# Editing a nanobody against an Oceanospirillaceae phosphatase

The target, a phosphatase from Oceanospirillaceae (possibly just one domain of it): MQDRPHRKHAQKIVQNFRSDLDKGLADAIGDYHFGSLEVLIESALNTVVMTAMNDTVNDIEQLLKQAKQRAKG

The starting binder, a 122-residue nanobody: QVQLQESGGGLVQAGGSLRLSCAVSGSSLSNYAAGWYRQAPGKQREFVASISTVGVTDYRDSVKGRFTISRDNAKNTVYLQMNSLKPEDTAVYYCNADDLSGRDIFTYEEYWGQGTQVTVSS

Predicted structure:
């Protein structure tokens, strides 16, 4: 499994947001706050993707059970 | 054309220090995430350190506390300060920069340097 698969996604989201701001406002926010946002977004993406993957695995397991029942019948 | 040139490698005794530099030309570093990777003979290239456009850093566990990645956008340069060097740190070190300026968050352009040899003798 790839380590930190959403690191670059979070970085690009923050970079796009920073680029949309006027330079004066972006400088006033500063790297510390943009960095905090980057970490928050990566964490959120990790959680959402993990939840979706778990849901998909559960669906596949149920489909497999159904297929095995049909093979018996 | 974006080009990366590493410097600062060499031969050093265990416990010593080296500072690697990666000079970026052809574009401003401010839109780039940067990192260092290394490859020893017969092994896969492995992650060492990274720094985002806004200064968020990450390190391979085996180098935490010994190596420090930094960037100087005014000099268009990325650094890797390597302290307390061990023989297992011997490798060719590659600088990487990823252009994050595009609107599509799923794609980016990667750039790599030619590598600089670091050799740590016991």
């Amino acid at each position: 499994m790839q380590d930190r698969p959403h690191r670059k996604h979070a970085q690009k989201i923050v970079q796009n947001f920073r680029s949309d701001l006027d330079k004066g406002l972006a400088d006033a926010i500063g790297d510390y706050h943009f960095g905090s946002l980057e970490v928050l977004i990566e964490s959120a993406l990790n959680t959402v993707v993990m939840t979706a993957m778990n849901d998909t695995v559960n669906d596949i397991e149920q489909l497999l059970k159904q297929a095995k029942q049909r093979a018996k019948g | 054309q974006v080009q990366l040139q590493e410097s600062g490698g060499g031969l050093v005794q265990a416990g010593g220090s080296l500072r690697l530099s990666c000079a970026v030309s052809g574009s401003s570093l401010s839109n780039y995430a940067a990192g260092w990777y290394r490859q020893a003979p017969g092994k896969q290239r492995e992650f060492v350190a990274s720094i985002s456009t806004v200064g968020v850093t990450d390190y391979r566990d085996s180098v935490k506390g010994r190596f420090t990645i930094s960037r100087d956008n005014a000099k268009n340069t990325v650094y890797l300060q390597m302290n307390s060097l061990k023989p297992e740190d011997t490798a060719v070190y590659y600088c990487n920069a990823d252009d994050l300026s595009g609107r599509d968050i799923f794609t980016y352009e990667e750039y790599w340097g030619q590598g600089t040899q670091v050799t740590v003798s016991s």

The site was mostly helical. One stretch of the target, Arg7 to Asp20, was rich in basic and amide side chains and faced mainly the binder's CDR1 and CDR3. Another, around target Phe34 to Val39, faced CDR2. Numbering is sequential along each chain, not an antibody scheme.

All structures and binding outcomes here were computed, not measured. Each candidate was built on and compared with the best design so far, called the reference.

## The CDR3 loop

The first candidate, Ile105Leu, was expected to bind about as tightly as the reference. Binder Ile105 lay against target Lys12 and Ile13, while leucine kept only Ile13. With small polar rearrangements elsewhere, a similarly sized aliphatic group seemed an adequate substitute, but isoleucine stayed.

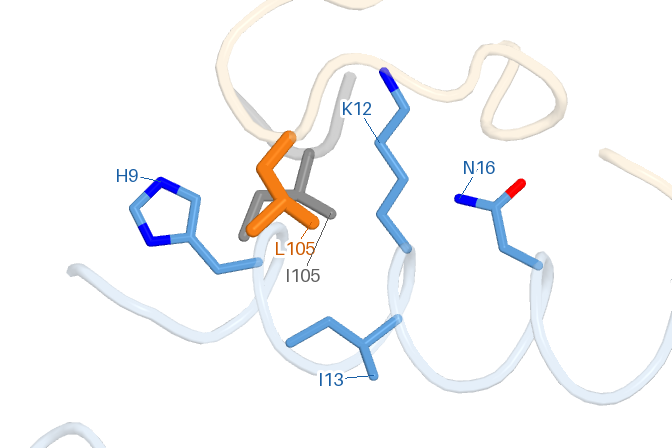
Ile105Leu near target His9, Lys12, Ile13 and Asn16, with the old side chain gray, the new one orange and target residues blue, as in the other close-ups. In every panel, a dashed line is a polar contact in that particular model; the text goes by what most predictions agree on, which may be fewer bonds.

Ile105Trp performed far worse than the reference in the prediction. It could not be placed reliably on the target, so there were no new contacts to inspect. An indole may be too bulky for the space beside target Lys12 and Ile13.

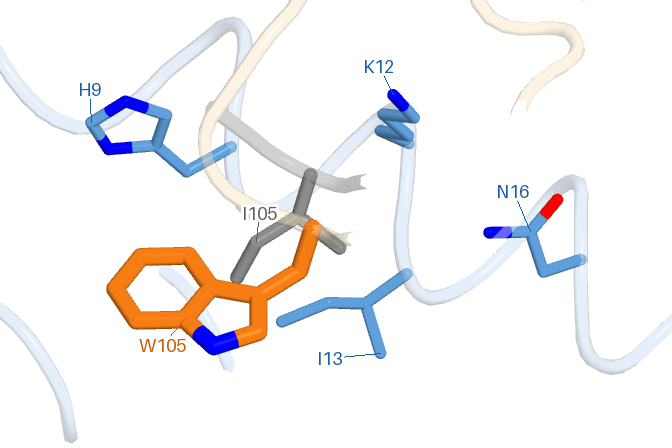
Ile105Trp with target His9, Lys12, Ile13 and Asn16.

Ser101Tyr came out as probably looser than the reference. The serine only grazed target Asn16, and the variant's binding mode was uncertain, leaving the loss unexplained.

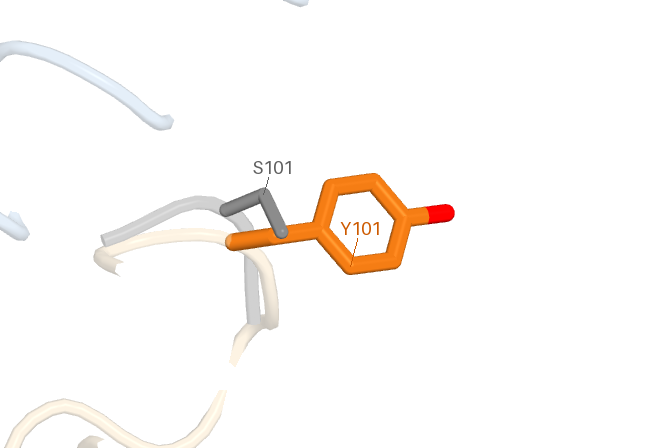
Ser101Tyr, with no target residue close enough to draw.

The predicted effect of Ser101Thr, Gly102Ala and Arg103Ser together was strongly unfavorable. The Gly102 backbone had hydrogen-bonded to target Lys12, while Arg103 had engaged target Asn16 and formed a salt bridge with Asp20. No dependable complex emerged. Losing that salt bridge could have mattered, but no edit was tested alone.

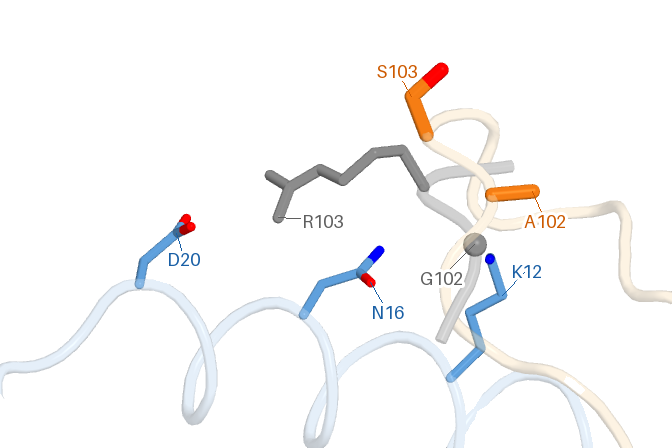
Arg103Ser and Gly102Ala with target Lys12, Asn16 and Asp20.

## The CDR2 edge and the helix face

There was reason to expect stronger binding from Gly55Arg. The glycine had no consistent target contact, whereas arginine formed a salt bridge with target Asp31, against which binder Val54 now also packed. The long cationic side chain apparently reached an unused charge. This candidate became the reference.

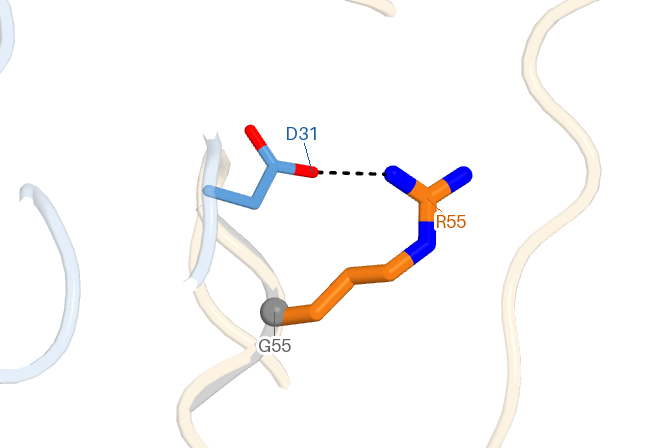
Gly55Arg with target Asp31.

For Ala33Trp, predicted affinity was far lower than the reference's. This CDR1 alanine sat just within reach of target Lys8 and Gln11. The variant had no trustworthy pose, perhaps because the gap could not take so large a ring.

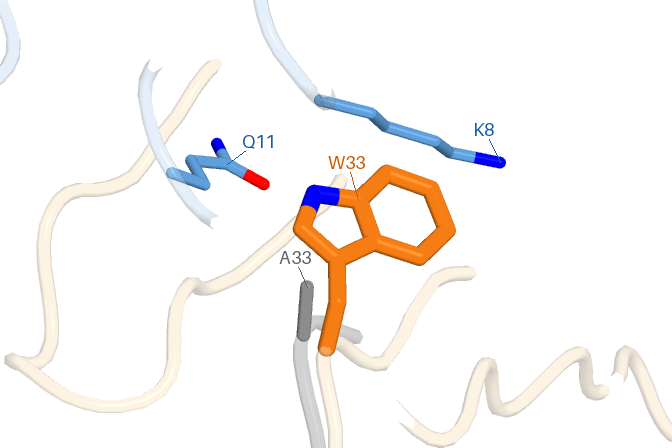
Ala33Trp with target Lys8 and Gln11.

Leu100Met was expected to bind more tightly than the reference. Leucine packed against target Gln11 and Lys12, and methionine extended that to Lys8 and Gln15. Some contacts elsewhere dropped out, including binder Val56 with target Val39. A flexible, unbranched chain plausibly fitted better among the hydrocarbon stems of these polar residues. Met100 joined Arg55 in the reference.

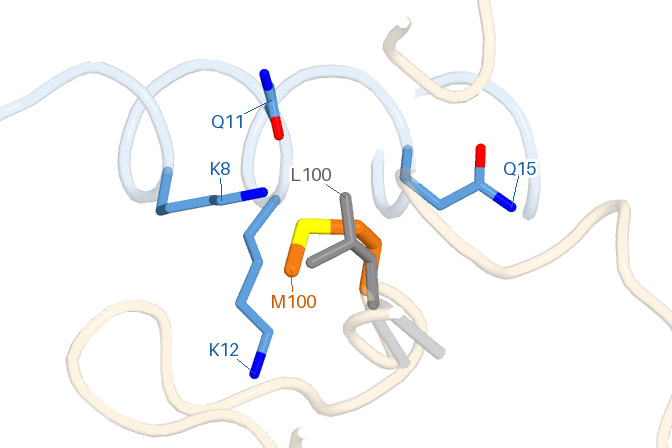
Leu100Met with target Lys8, Gln11, Lys12 and Gln15.

## The rim around His9, Gln15 and Arg18 of the target

Phe106Tyr performed on par with the reference in the model and was not kept. Either ring rested on target His9, and the added hydroxyl found no partner.

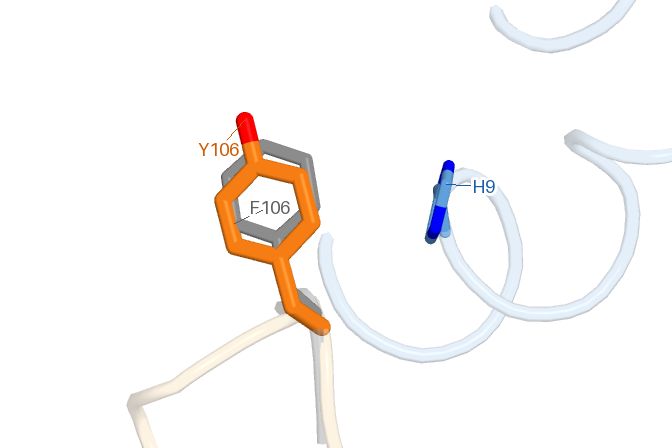
Phe106Tyr with target His9.

Asn31Asp was probably indistinguishable from the reference in predicted binding. Both side chains hydrogen-bonded to target Gln15, whose amide can donate to either, so the added charge seemed to buy nothing.

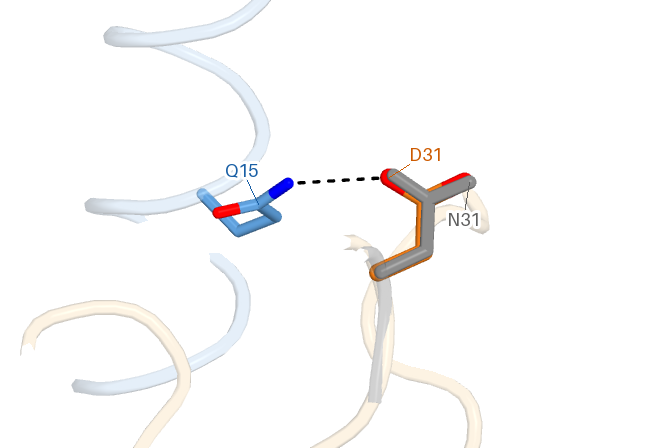
Asn31Asp with target Gln15.

The combined effect of Ser30Arg, Phe106Tyr and Thr107Tyr was predicted to be neutral. Ser30 had only brushed target Gln15 and Arg18, and Arg30 made a backbone hydrogen bond to the latter. Position 106 stayed on target His9, and 107 kept its backbone bond to target Lys12. Such bonds need no particular side chain, which may explain the tolerance. The reference was unchanged.

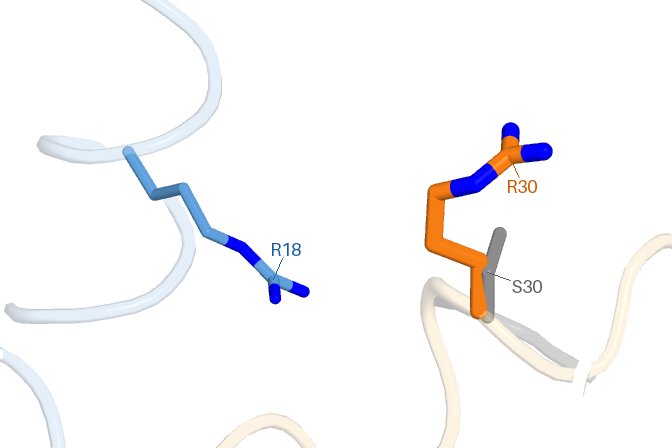
Ser30Arg with target Arg18.

## The central contacts and their neighbors

There was reason to expect much weaker binding from Ser52Arg. The CDR2 serine nestled against target Gln11 and hydrogen-bonded to Glu38. Arginine might in principle pair with that glutamate, but the model found no convincing arrangement, suggesting too little room.

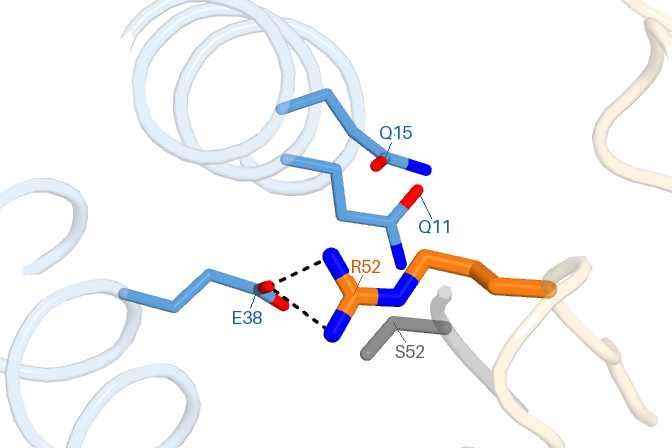
Ser52Arg with target Gln11, Gln15 and Glu38.

With Asp99Tyr, predicted affinity fell below the reference's. Both residues made only marginal contact with target Lys12. Target Gln15 traded its hydrogen bond with binder Asn31 for bonds to Ser30 and Ser101. These contacts did not clearly explain the loss.

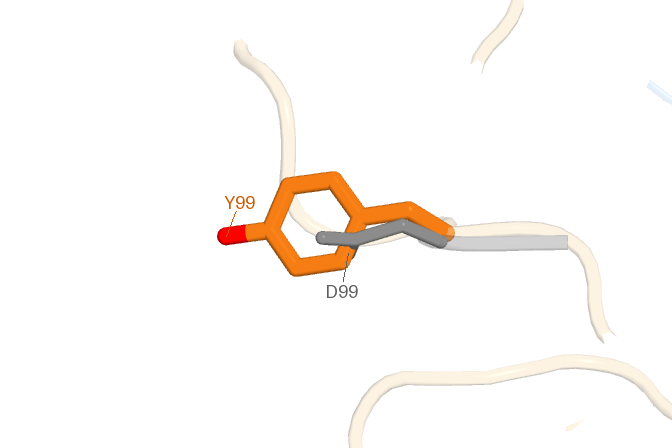
Asp99Tyr, with no target residue near enough to be shown.

Ile105Pro was expected to bind far more weakly than the reference. Proline kept target Ile13 and lost Lys12, and new packing by binder Asp58 and Asp98 did not compensate. Since leucine had lost the same contact harmlessly, the likelier cause was proline's constrained backbone or shorter reach.

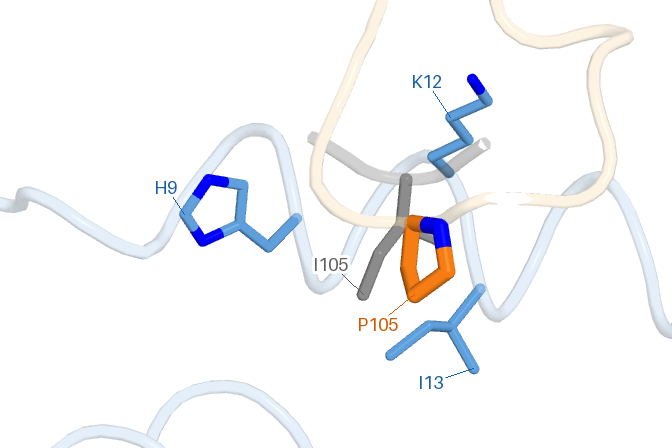
Ile105Pro with target His9, Lys12 and Ile13.

Ser30Arg, Asn31Asp and Phe106Tyr together performed like the reference in the prediction and were set aside. Asp31 and Tyr106 of the binder kept the contacts with target Gln15 and His9. Arg30 again made its backbone bond to target Arg18, but sat near the positive charges of that residue and target Lys23, possibly offsetting any benefit.

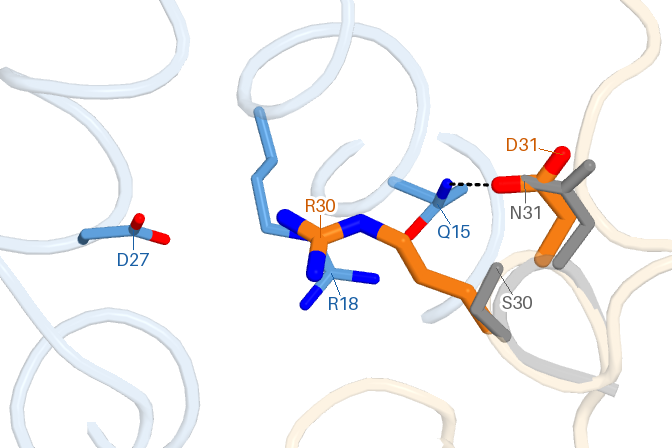
Ser30Arg and Asn31Asp with target Gln15, Arg18 and Asp27.

Met100Tyr came out as probably much looser than the reference. Tyrosine hydrogen-bonded to target Gln11 and still packed there and on Lys12 and Gln15, but lost Lys8. Binder Ile105 also came off target Lys12, although Tyr108 gained a hydrogen bond to Lys8. The rigid ring may have disturbed a fit that aliphatic chains allowed.

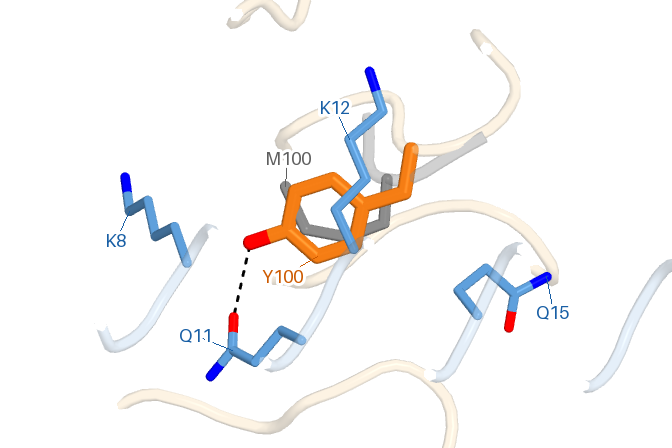
Met100Tyr with target Lys8, Gln11, Lys12 and Gln15.

The predicted effect of Ala33Asp was essentially nil. Unlike alanine, aspartate formed a salt bridge with target Arg7 and a hydrogen bond with Gln11. However, binder Ser50 lost its bond to Arg7, and Asn31 and Met100 lost target Gln15. Even with added CDR2 contacts, this looked like an even trade, and alanine stayed.

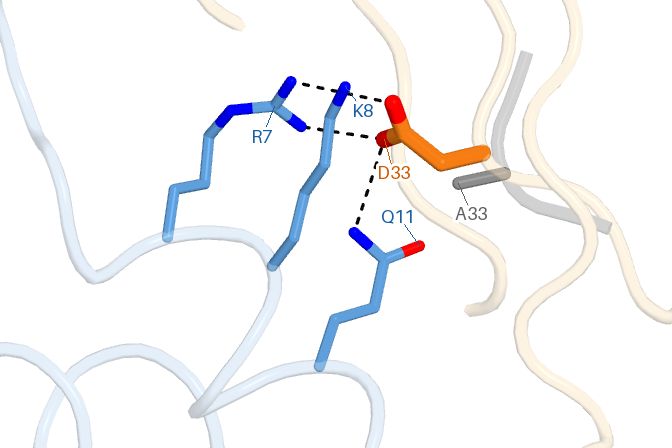
Ala33Asp with target Arg7, Lys8 and Gln11.

## Contacts across the three loops

There was reason to expect far weaker binding from Val56Ala, Gly102Asn and Tyr108Arg combined. Val56 had covered target Gly35 and Glu38, the Gly102 backbone had bonded to target Lys12 and Asn16, and Tyr108 had lain against target Lys8. The new pose was unresolved. Reduced packing and an arginine beside a lysine were plausible, inseparable causes.

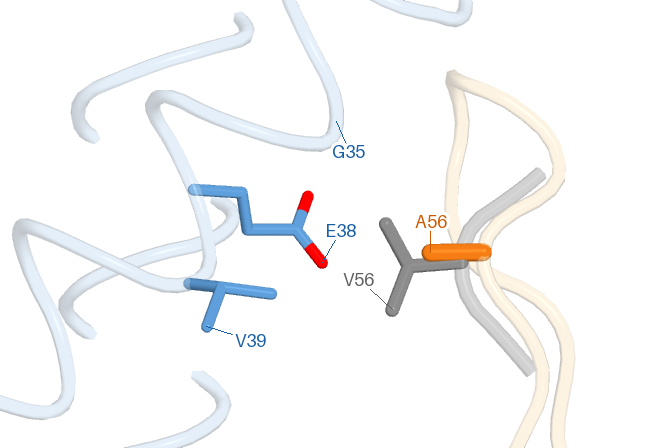
Val56Ala, laid onto the earlier design's pose, with target Gly35, Glu38 and Val39.

For Ala33Tyr, predicted affinity was lower than the reference's. The ring packed against target Arg7, Lys8 and Gln11, going well beyond alanine's light touch. But binder Thr53 shifted its packing from target Gln15 to Gln11, Ser52 lost Gln11, and Met100 lost Gln15. Bulk here seemed to displace useful neighbors, consistent with the tryptophan result.

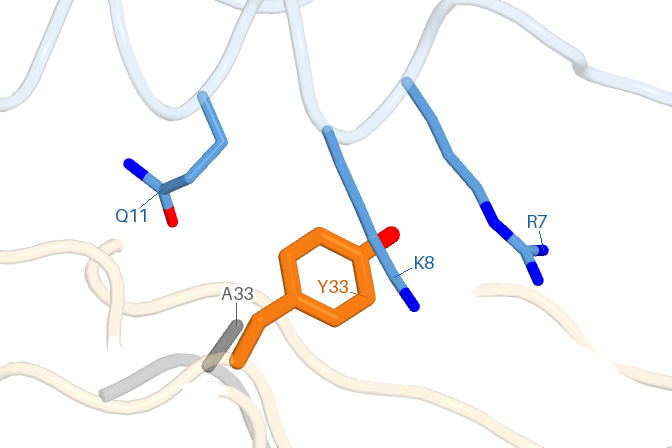
Ala33Tyr with target Arg7, Lys8 and Gln11.

Ser30Arg, Gly102Asp and Thr107Tyr together were expected to bind more tightly than the reference. Arg30 made its backbone bond to target Arg18 despite their like charges. Asp102 and Tyr107 kept backbone bonds to target Lys12, and Met100 added one. The backbone bond to target Asn16 passed from position 102 to Arg103, while Thr53 lost packing on target Gln15.

Ser30Arg and Thr107Tyr had appeared in a neutral combination, which hinted that an acid near this basic helix helped. Still, Asp102 showed no salt bridge and was never tested alone. All three edits were kept.

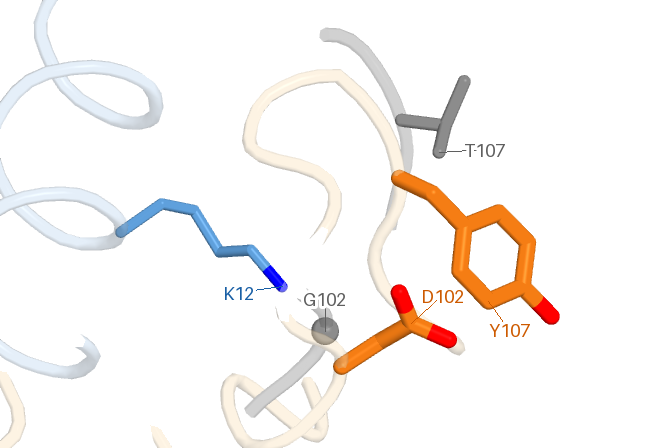
Gly102Asp and Thr107Tyr with target Lys12.

## What the predictions favor at this site

The best design carried Ser30Arg, Gly55Arg, Leu100Met, Gly102Asp and Thr107Tyr. Its predicted binding was far better than the starting nanobody's, with moderate confidence in the modelled interface.

Its sequence: QVQLQESGGGLVQAGGSLRLSCAVSGSSLRNYAAGWYRQAPGKQREFVASISTVRVTDYRDSVKGRFTISRDNAKNTVYLQMNSLKPEDTAVYYCNADDMSDRDIFYYEEYWGQGTQVTVSS

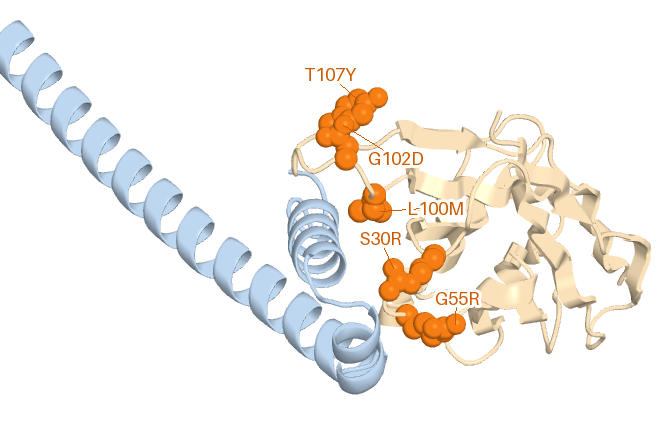
The whole final complex, target pale blue and binder pale orange, with side chains that differ from the start as orange spheres.

The predictions favored a CDR3 whose backbone gathered around target Lys12, with flexible methionine at 100 and a medium aliphatic residue, isoleucine or leucine, at 105 against target Ile13. Either phenylalanine or tyrosine at 106 suited target His9. In CDR2, they favored small serine at 52 beside target Glu38 and arginine at 55 reaching target Asp31.

The best design also retained valines at 54 and 56 on the second helical stretch, Tyr108 on target Lys8, and salt bridges from binder Asp58, Asp98 and Arg103 to target Arg4, Lys8 and Asp20, respectively. None of these was tested individually.

Binder positions 30, 31 and 107 tolerated the edits tried, and 33 accepted alanine or aspartate. The predictions argued against aromatic rings at 33, 99, 100 and 101, arginine at 52, and tryptophan or proline at 105. New contacts appeared most useful when they left the neighboring fit largely intact.